Q: The target is an antibiotic biosynthesis monooxygenase from Alphaproteobacteria, possibly a single domain of it, and the binder is a nanobody. Both chains are numbered sequentially from their first residue.
Target sequence: MFVVTVTFTLKPGTRDTFLPLMVENASTSLREEAGCQQFDVCLGDDPETVFLYEVYDDSAAFSAHLESVHFQSFDTAVADMIATKVVHQYSEVIR
Starting binder sequence: DVQLQASGGGSVQAGGSLRLSCVASQNISDSLFLGWYRQVPGSQRERVALITPEKINYAGSVEGRFTISRDNAKNSIYLQMNNLKPEDSAVYYCRALGEYDYWGQGTQVTVSS

Folding the sequences together gives this model.
């Protein structure tokens, strides 16, 4: 079990364009990546912050996600909308 | 803070070559991926070349003409561009994605016919 969290801070005025693209990437990942177990798009009180909670089989499954056509298409489509992006990876999960 | 400094752009005639360099202020050896992207005004950024731990990917329009490389000792990423065409004219951005997502400031490439 391999967990990835992503925190996006978006540029002002980009959320309405970013969010449908993010949801499509999440949906496609769950549908087409055998190693993607969970992909949540989380919204809080700050309209310019988007948080992702992603669960993969292992780190190789996460690498496959990063190399996928649907991720690469999403990534280039939103590049100019993002102010900051922070990625954390967790290989040990206690339940 | 990590900063990427891109250089090597310029003007060249079609069929010419340029070599882009990108120097990071800190270690990039642990990056999830490293890449070069390009953008013309009014368009989205386009992936040109990408290094992941597993492989190197190129956009179809540049395959066989461009070569991405890295030098971890120099914290540097390079793009060798051969047989340049007018449609390769753009601002070229380097990128290093790790815990943080860093982009270079861009370097202009202009190819005249």
């Amino acid at each position: 079990m391999f967990v990835v969290t992503v925190t996006f801070t978006l540029k002002p005025g980009t959320r309405d364009t970013f969010l449908p693209l993010m949801v499509e990437n999440a949906s496609t990942s769950l549908r087409e990546e055998a190693g993607c177990q969970q992909f949540d798009v989380c919204l809080g009180d700050d309209p310019e912050t988007v948080f992702l909670y992603e669960v993969y089989d292992d780190s190789a499954a996460f690498s496959a996600h990063l190399e996928s056509v649907h991720f690469q298409s999403f990534d280039t489509a939103v590049a100019d909308m993002i102010a900051t992006k922070v990625v954390h990876q967790y290989s040990e999960v206690i339940r | 803070d990590v900063q990427l400094q891109a250089s090597g752009g310029g003007s060249v005639q079609a069929g010419g070559s340029l070599r882009l360099s990108c120097v990071a202020s800190q270690n990039i050896s642990d990056s999830l991926f490293l890449g070069w992207y390009r953008q013309v005004p009014g368009s989205q950024r386009e992936r040109v070349a990408l290094i992941t731990p597993e492989k190197i990917n190129y956009a179809g329009s540049v395959e066989g003409r461009f070569t991405i490389s890295r030098d971890n000792a120099k914290n540097s990423i390079y793009l060798q561009m051969n047989n340049l065409k007018p449609e390769d004219s753009a601002v070229y951005y380097c990128r290093a994605l790790g815990e943080y997502d860093y982009w270079g400031q861009g370097t202009q490439v202009t190819v005249s016919s």
Every structure and binding outcome discussed here is computed from modelled complexes; none is measured. The first mutant carries L50M and E54L, both in the binder's second loop. Do they weaken or strengthen its grip?

A: They weaken it, by a large predicted margin, so the starting design remains the incumbent. There, L50 only grazes the target's Q72 and E54 only grazes its E67. With M50 and L54 the model no longer settles on a reliable placement. Contacts this light don't explain so large a drop.

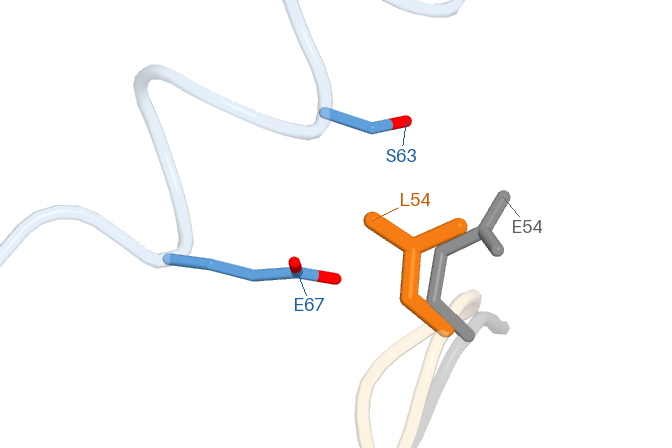
Close-up of E54L laid onto the earlier design's pose, with the old side chain in gray, the new one in orange and target residues S63 and E67 in blue. The close-ups each come from a single predicted structure, whose polar contacts are dashed; some don't hold up in repeat predictions, and the text doesn't count them.

Q: Next, F33L in the first loop and T52G in the second. Which direction does binding move?

A: Upward, plainly, in the prediction; both changes are carried forward. L33 still rests against the target's F71, as F33 did. T52 gives up a hydrogen bond to E67, and G52 merely grazes that residue. Meanwhile the binder's P53 gains contact with S63, L66 and E67. Perhaps glycine, lacking a side chain, lets the loop sit closer, though the two changes aren't separated.

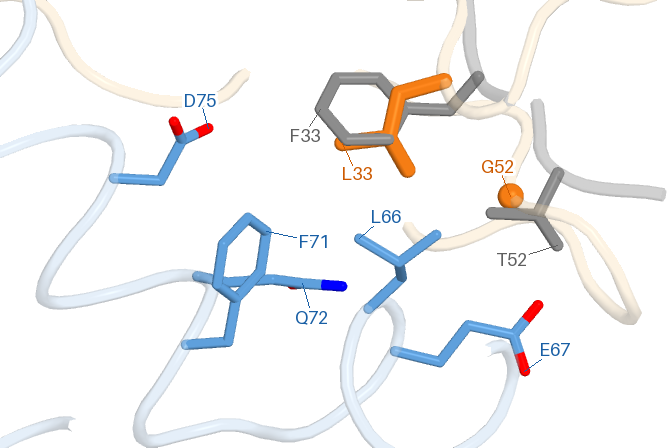
Close-up of F33L and T52G, with target residues L66, E67, F71, Q72 and D75.

Q: On that incumbent, take G52S with R95M, the latter in the third loop. Is the mutant likely to gain or lose affinity?

A: Likely to lose a great deal, by prediction, so the incumbent stands. R95 forms a salt bridge with the target's D75, despite sitting near the like-charged K85. M95 has no charge to offer D75, which may be part of the trouble. G52 was only grazing E67, and no dependable pose shows what S52 does.

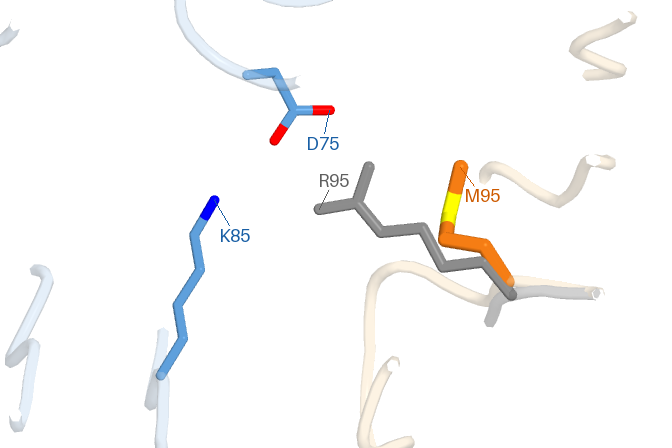
Close-up of R95M laid onto the earlier design's pose, with target residues D75 and K85.

Q: Say what E54L and K55R, neighbours in the second loop, do to the interaction.

A: They loosen it severely in the model, and the incumbent is kept. Both E54 and K55 lie against the target's E67 and hydrogen-bond to it through their own backbones. With L54 and R55 the predicted placement becomes unreliable. Arginine keeps lysine's positive charge and leucine removes an acid beside E67, so the old contacts don't explain the loss.

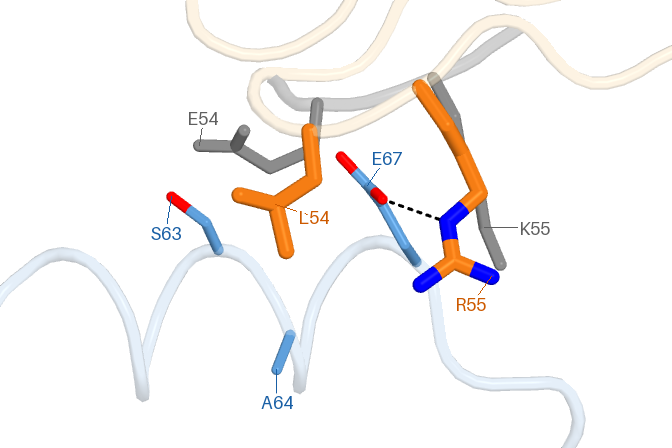
Close-up of E54L and K55R, with target residues S63, A64 and E67.

Q: L50M and E54L can be tried again, now alongside L33 and G52. How does this mutant bind compared with the incumbent?

A: Far more weakly, according to the prediction, so neither change is kept. L50 still just grazes Q72, but E54 now has more to lose: packing on E67 and a backbone hydrogen bond to it. No trustworthy pose replaces that arrangement, and the pair can't be untangled.

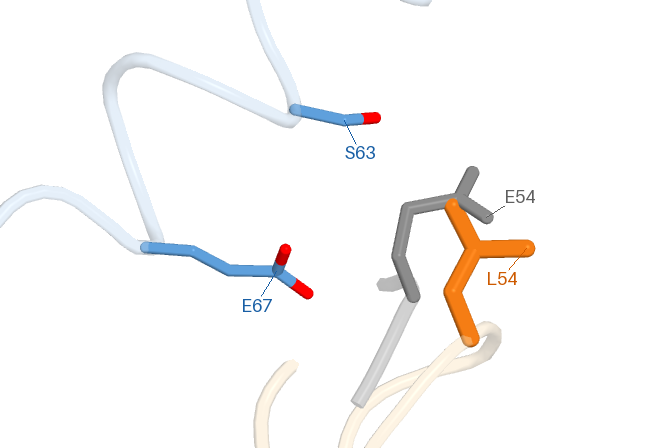
Close-up of E54L laid onto the earlier design's pose, with target residues S63 and E67.

Q: Keep L50M, but pair it with P53K. Gain, loss or neutral?

A: Loss, and a large one as modelled; the incumbent stays. P53 touches S63, L66 and E67, whereas K53 holds no steady contact. M50 grazes Q72 just as L50 did. The whole pose shifts: L33 and L97 pick up L66, but L32 leaves F62 and L66, and Y37 leaves T76. The new contacts apparently don't repay the lost ones.

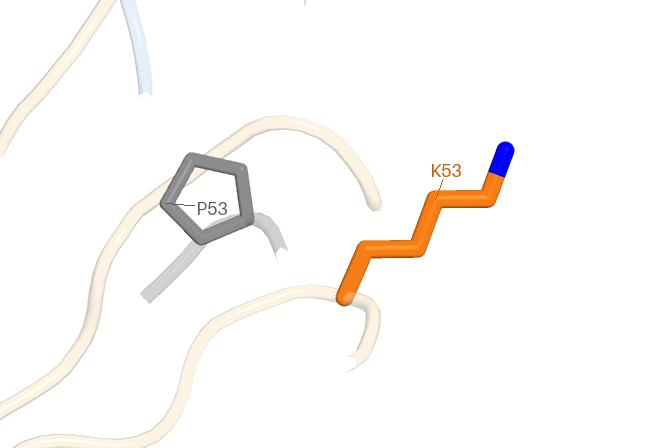
Close-up of P53K, with the old binder laid onto the new pose and no target residue close enough to be drawn.

Q: Now L32Q in the first loop with E99I in the third. Does the grip weaken or strengthen?

A: It weakens drastically in the prediction, leaving the incumbent in place. L32 packs on the target's F62, L66 and Q89. E99 pairs backbone to backbone with V87 and also hydrogen-bonds to H88. Neither replacement has a dependable pose. Glutamine is a polar side chain offered to greasy F62 and L66, a plausible handicap, but E99I may share the blame.

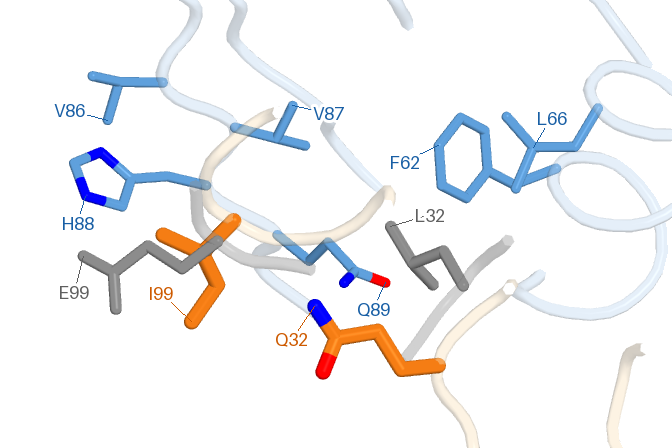
Close-up of L32Q and E99I laid onto the earlier design's pose, with target residues F62, L66, V86, V87, H88 and Q89.

Q: L33F restores the original aromatic residue, and E99R comes with it. Which way does binding move?

A: Nowhere much; the predicted strength is about the same, and the incumbent is retained. F33 touches L66 as well as F71. R99 loses the hydrogen bond to H88 but keeps its packing there and its backbone pairing with V87. Y37 lets go of T76. Gains and losses may roughly cancel.

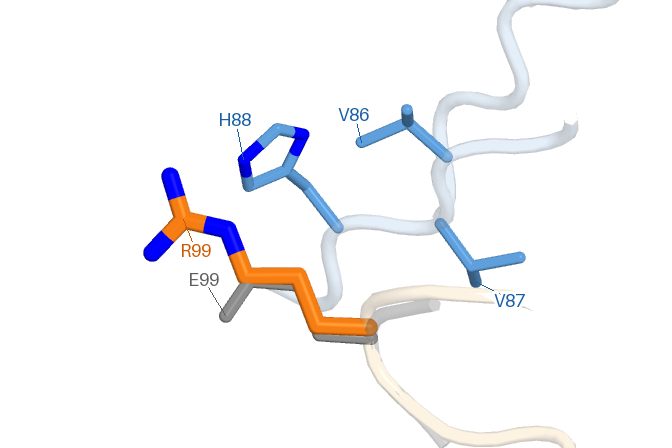
Close-up of E99R, with target residues V86, V87 and H88.

Q: Consider P53K and E54L together. Is this mutant likely to gain or lose affinity?

A: Likely to gain, plainly, by prediction, and both changes join the incumbent. K53 keeps S63, gives up L66 and hydrogen-bonds to E67 through its backbone. L54 keeps the backbone bond to E67 and adds S63 and A64. Elsewhere L33 reaches L66, while R47 and L50 pack on Q72; W103 loses A79. Replacing an acid near E67 may help, but each change has failed in other company, so the credit belongs to the pair.

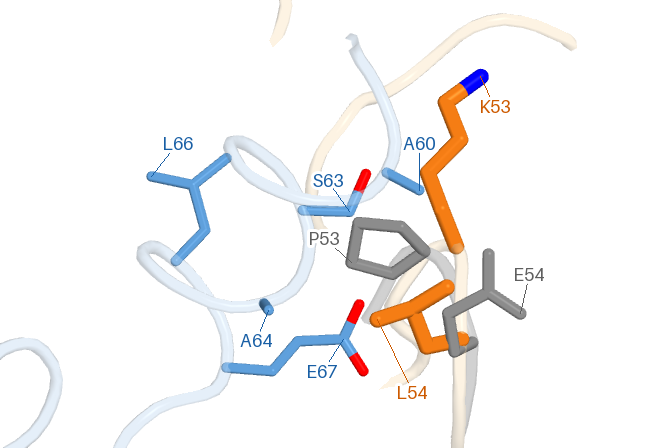
Close-up of P53K and E54L, with target residues A60, S63, A64, L66 and E67.

Q: Say what L32V and L50W do to the interaction from there.

A: They loosen it, plainly though not drastically, in the model, and the incumbent holds. W50 packs on E67 and Q72 and hydrogen-bonds to Q72, more than L50 managed. But V32, a smaller side chain, loses steady contact altogether. The pose shifts, and the framework residues Q39 and R45 lose their hydrogen bond and salt bridge to the target's D80. A busier position 50 doesn't make up for that.

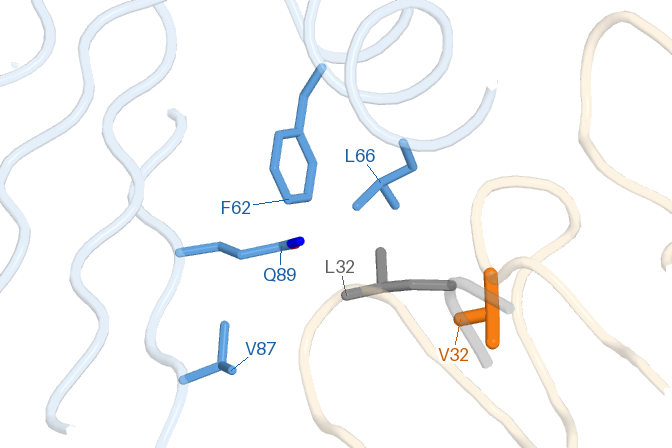
Close-up of L32V, with target residues F62, L66, V87 and Q89.

Q: How does a mutant with L33K and K55Y bind compared with the incumbent?

A: Much more weakly, as predicted, so it is set aside. L33 lies on L66; K55 packs on E67 and bonds to it through its backbone. The model finds no reliable pose for either replacement. A charged lysine is probably a poor neighbour for L66, though K55Y could contribute just as much.

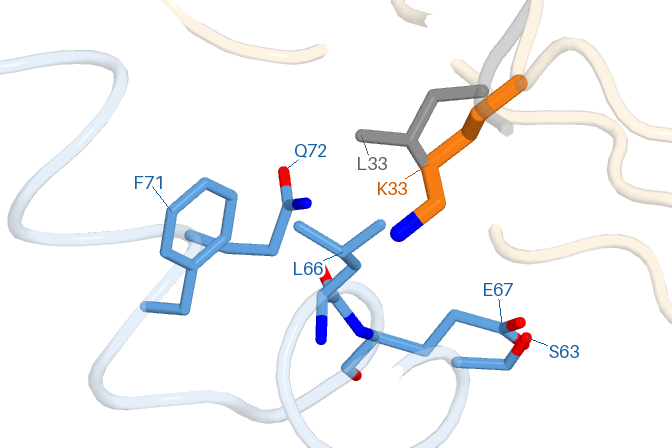
Close-up of L33K laid onto the earlier design's pose, with target residues S63, L66, E67, F71 and Q72.

Q: L50M returns, this time with N57S, also in the second loop, and with K53 and L54 already present. Gain, loss or neutral?

A: Gain, a plain one in the prediction, and both changes are carried forward. L50 packs on Q72; M50 packs on Q72 and E67. Neither N57 nor S57 has steady contact with the target. The visible improvement is therefore at position 50, though a quieter effect of N57S can't be excluded. L50M fared badly before K53 and L54 were both in place, so its surroundings seem to matter.

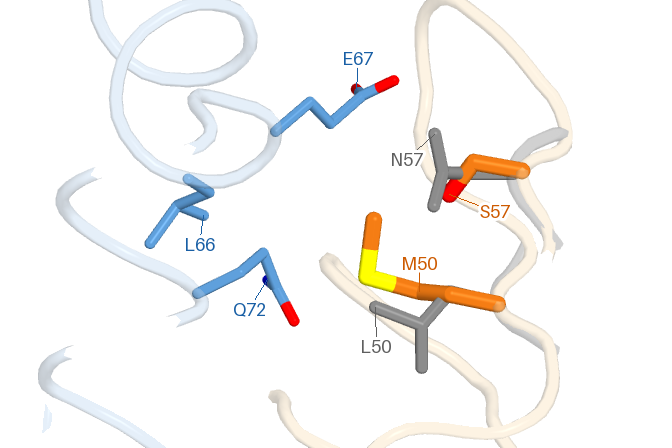
Close-up of L50M and N57S, with target residues L66, E67 and Q72.

Q: Against this newer incumbent, do L32N and R95T weaken or strengthen the grip?

A: They weaken it heavily, by prediction, and the incumbent stays. L32 covers F62, L66 and Q89, while R95 holds its salt bridge with D75. Asparagine is polar where the neighbours are largely greasy, and threonine has no charge for D75. Either could hurt; with no dependable pose, their shares can't be told apart.

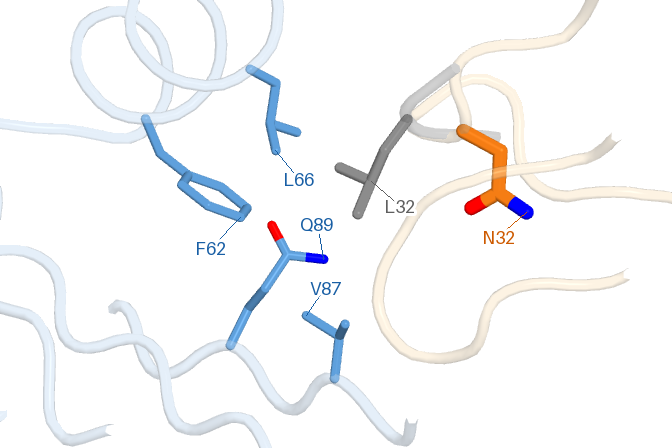
Close-up of L32N laid onto the earlier design's pose, with target residues F62, L66, V87 and Q89.

Q: Try L32F, which stays greasy, with E99V. Which direction does binding move?

A: Downward, a long way, in the model; nothing changes in the incumbent. L32's contacts with F62, L66 and Q89, and E99's with V87 and H88, give way to an unreliable placement. Phenylalanine is bulkier than leucine and may not fit the same space, but E99V clouds that reading.

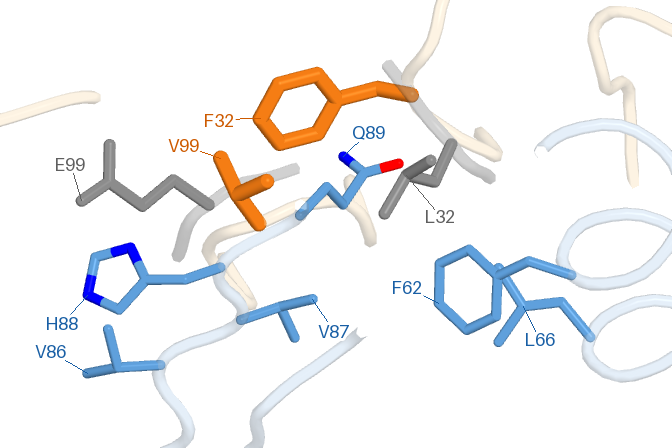
Close-up of L32F and E99V laid onto the earlier design's pose, with target residues F62, L66, V86, V87, H88 and Q89.

Q: Two third-loop changes follow, L97I and Y100D. Is affinity likely to be gained or lost?

A: Likely lost, and by a wide predicted margin, so the incumbent remains. L97 only grazes K85 and V87, while Y100 packs on V86. Aspartate swaps a large aromatic side chain for a small charged one, a poor match for valine. That makes Y100D a reasonable suspect, not a proven one.

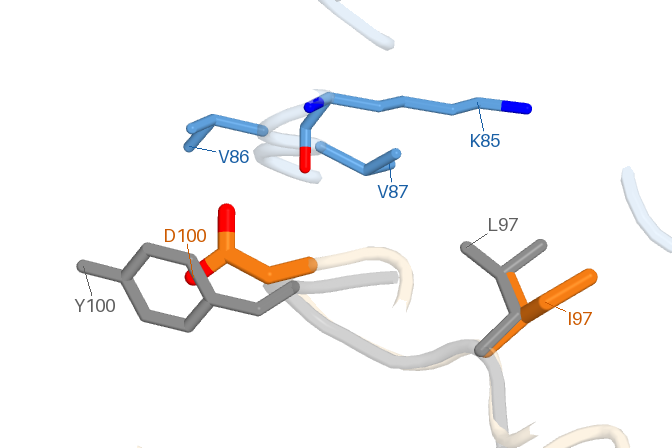
Close-up of L97I and Y100D laid onto the earlier design's pose, with target residues K85, V86 and V87.

Q: Say what L97F with E99D does to the interaction.

A: It loosens it greatly, as modelled, and the incumbent is kept. D99 retains the negative charge of E99 on a shorter side chain, and F97 is bulkier than L97. Yet no reliable pose survives to show whether the bonds to V87 and H88 persist. The contacts leave the cause open.

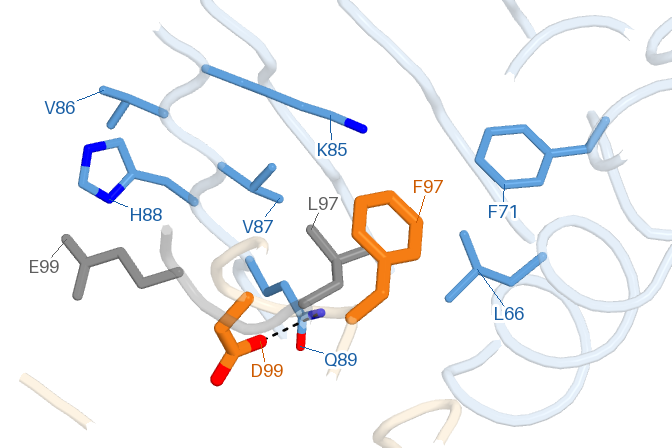
Close-up of L97F and E99D, with target residues L66, F71, K85, V86, V87, H88 and Q89.

Q: G52T brings back the original threonine, and L54I joins it. How does this mutant bind compared with the incumbent?

A: More weakly, plainly so in the prediction, and neither change is kept. T52 does regain packing and a hydrogen bond with E67. But I54 loses A64 and the backbone bond to E67, keeping only its packing on S63 and E67. L32 and L33 both leave L66, and K53 leaves S63. One recovered bond seems not to offset those losses.

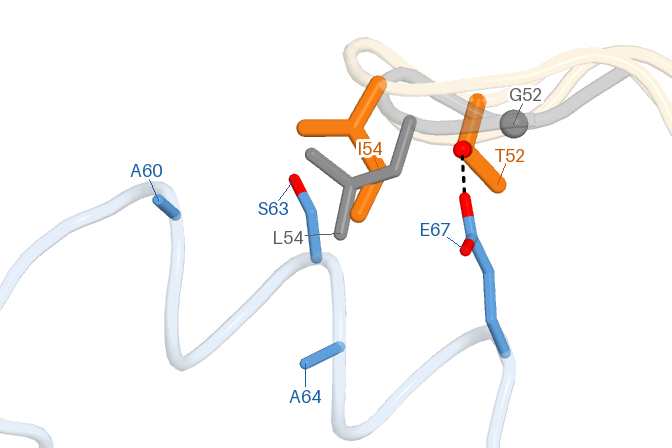
Close-up of G52T and L54I, with target residues A60, S63, A64 and E67.

Q: Then L33R in the first loop and D101Y in the third. Gain, loss or neutral?

A: Loss, a large one by prediction, so the incumbent stands. L33 packs on L66; D101 packs on K85 and pairs with it backbone to backbone. Arginine puts a charge against greasy L66, and tyrosine removes an acid beside a lysine. Both look unfavourable, but the model gives no dependable pose to apportion the loss.

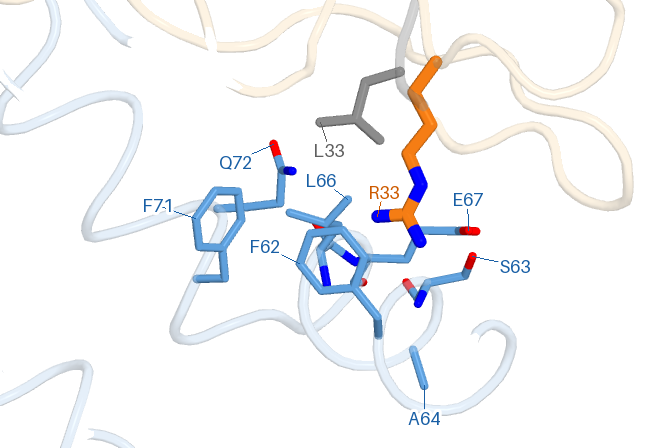
Close-up of L33R laid onto the earlier design's pose, with target residues F62, S63, A64, L66, E67, F71 and Q72.

Q: Which design finishes as the best, and how does it compare with the start?

A: The one carrying F33L, T52G, P53K, E54L, L50M and N57S. It is predicted to bind far better than the starting design, with a confident modelled interface.
Final binder sequence: DVQLQASGGGSVQAGGSLRLSCVASQNISDSLLLGWYRQVPGSQRERVAMIGKLKISYAGSVEGRFTISRDNAKNSIYLQMNNLKPEDSAVYYCRALGEYDYWGQGTQVTVSS

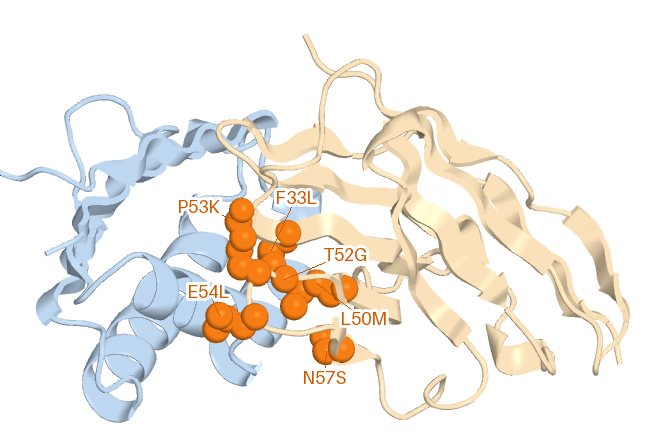
The whole final complex, with the target in pale blue, the binder in pale orange and the side chains that differ from the start as orange spheres.

Q: What, then, does this target want from a binder?

A: The predictions favor a greasy first loop against the helices. Leucine at 32 covers F62 and L66; valine, glutamine, asparagine and phenylalanine all appeared in losing mutants. Position 33 suits leucine, tolerates phenylalanine, and is best kept free of lysine or arginine.

In the second loop, they favor glycine at 52 even at the cost of a hydrogen bond, and K53 with L54 as a pair around S63 and E67. M50 belongs with that pair; it lost without it. K55 is worth keeping, since arginine and tyrosine both came with large losses.

Against the strands, E99 and D101 pair with V87 and K85, and Y100 covers V86. At 99, arginine held level alongside L33F, but isoleucine, valine and aspartate came with large losses. R95 should keep its positive charge for D75, and L97 is safest left alone. In the framework, Q39 and R45 hold D80, so a pose shift that breaks those contacts is a warning sign.

Since every mutant changed two positions, these are leanings rather than isolated effects. The broader lesson is to retest a failed change once its neighbours differ, and to judge the whole interface rather than one added contact.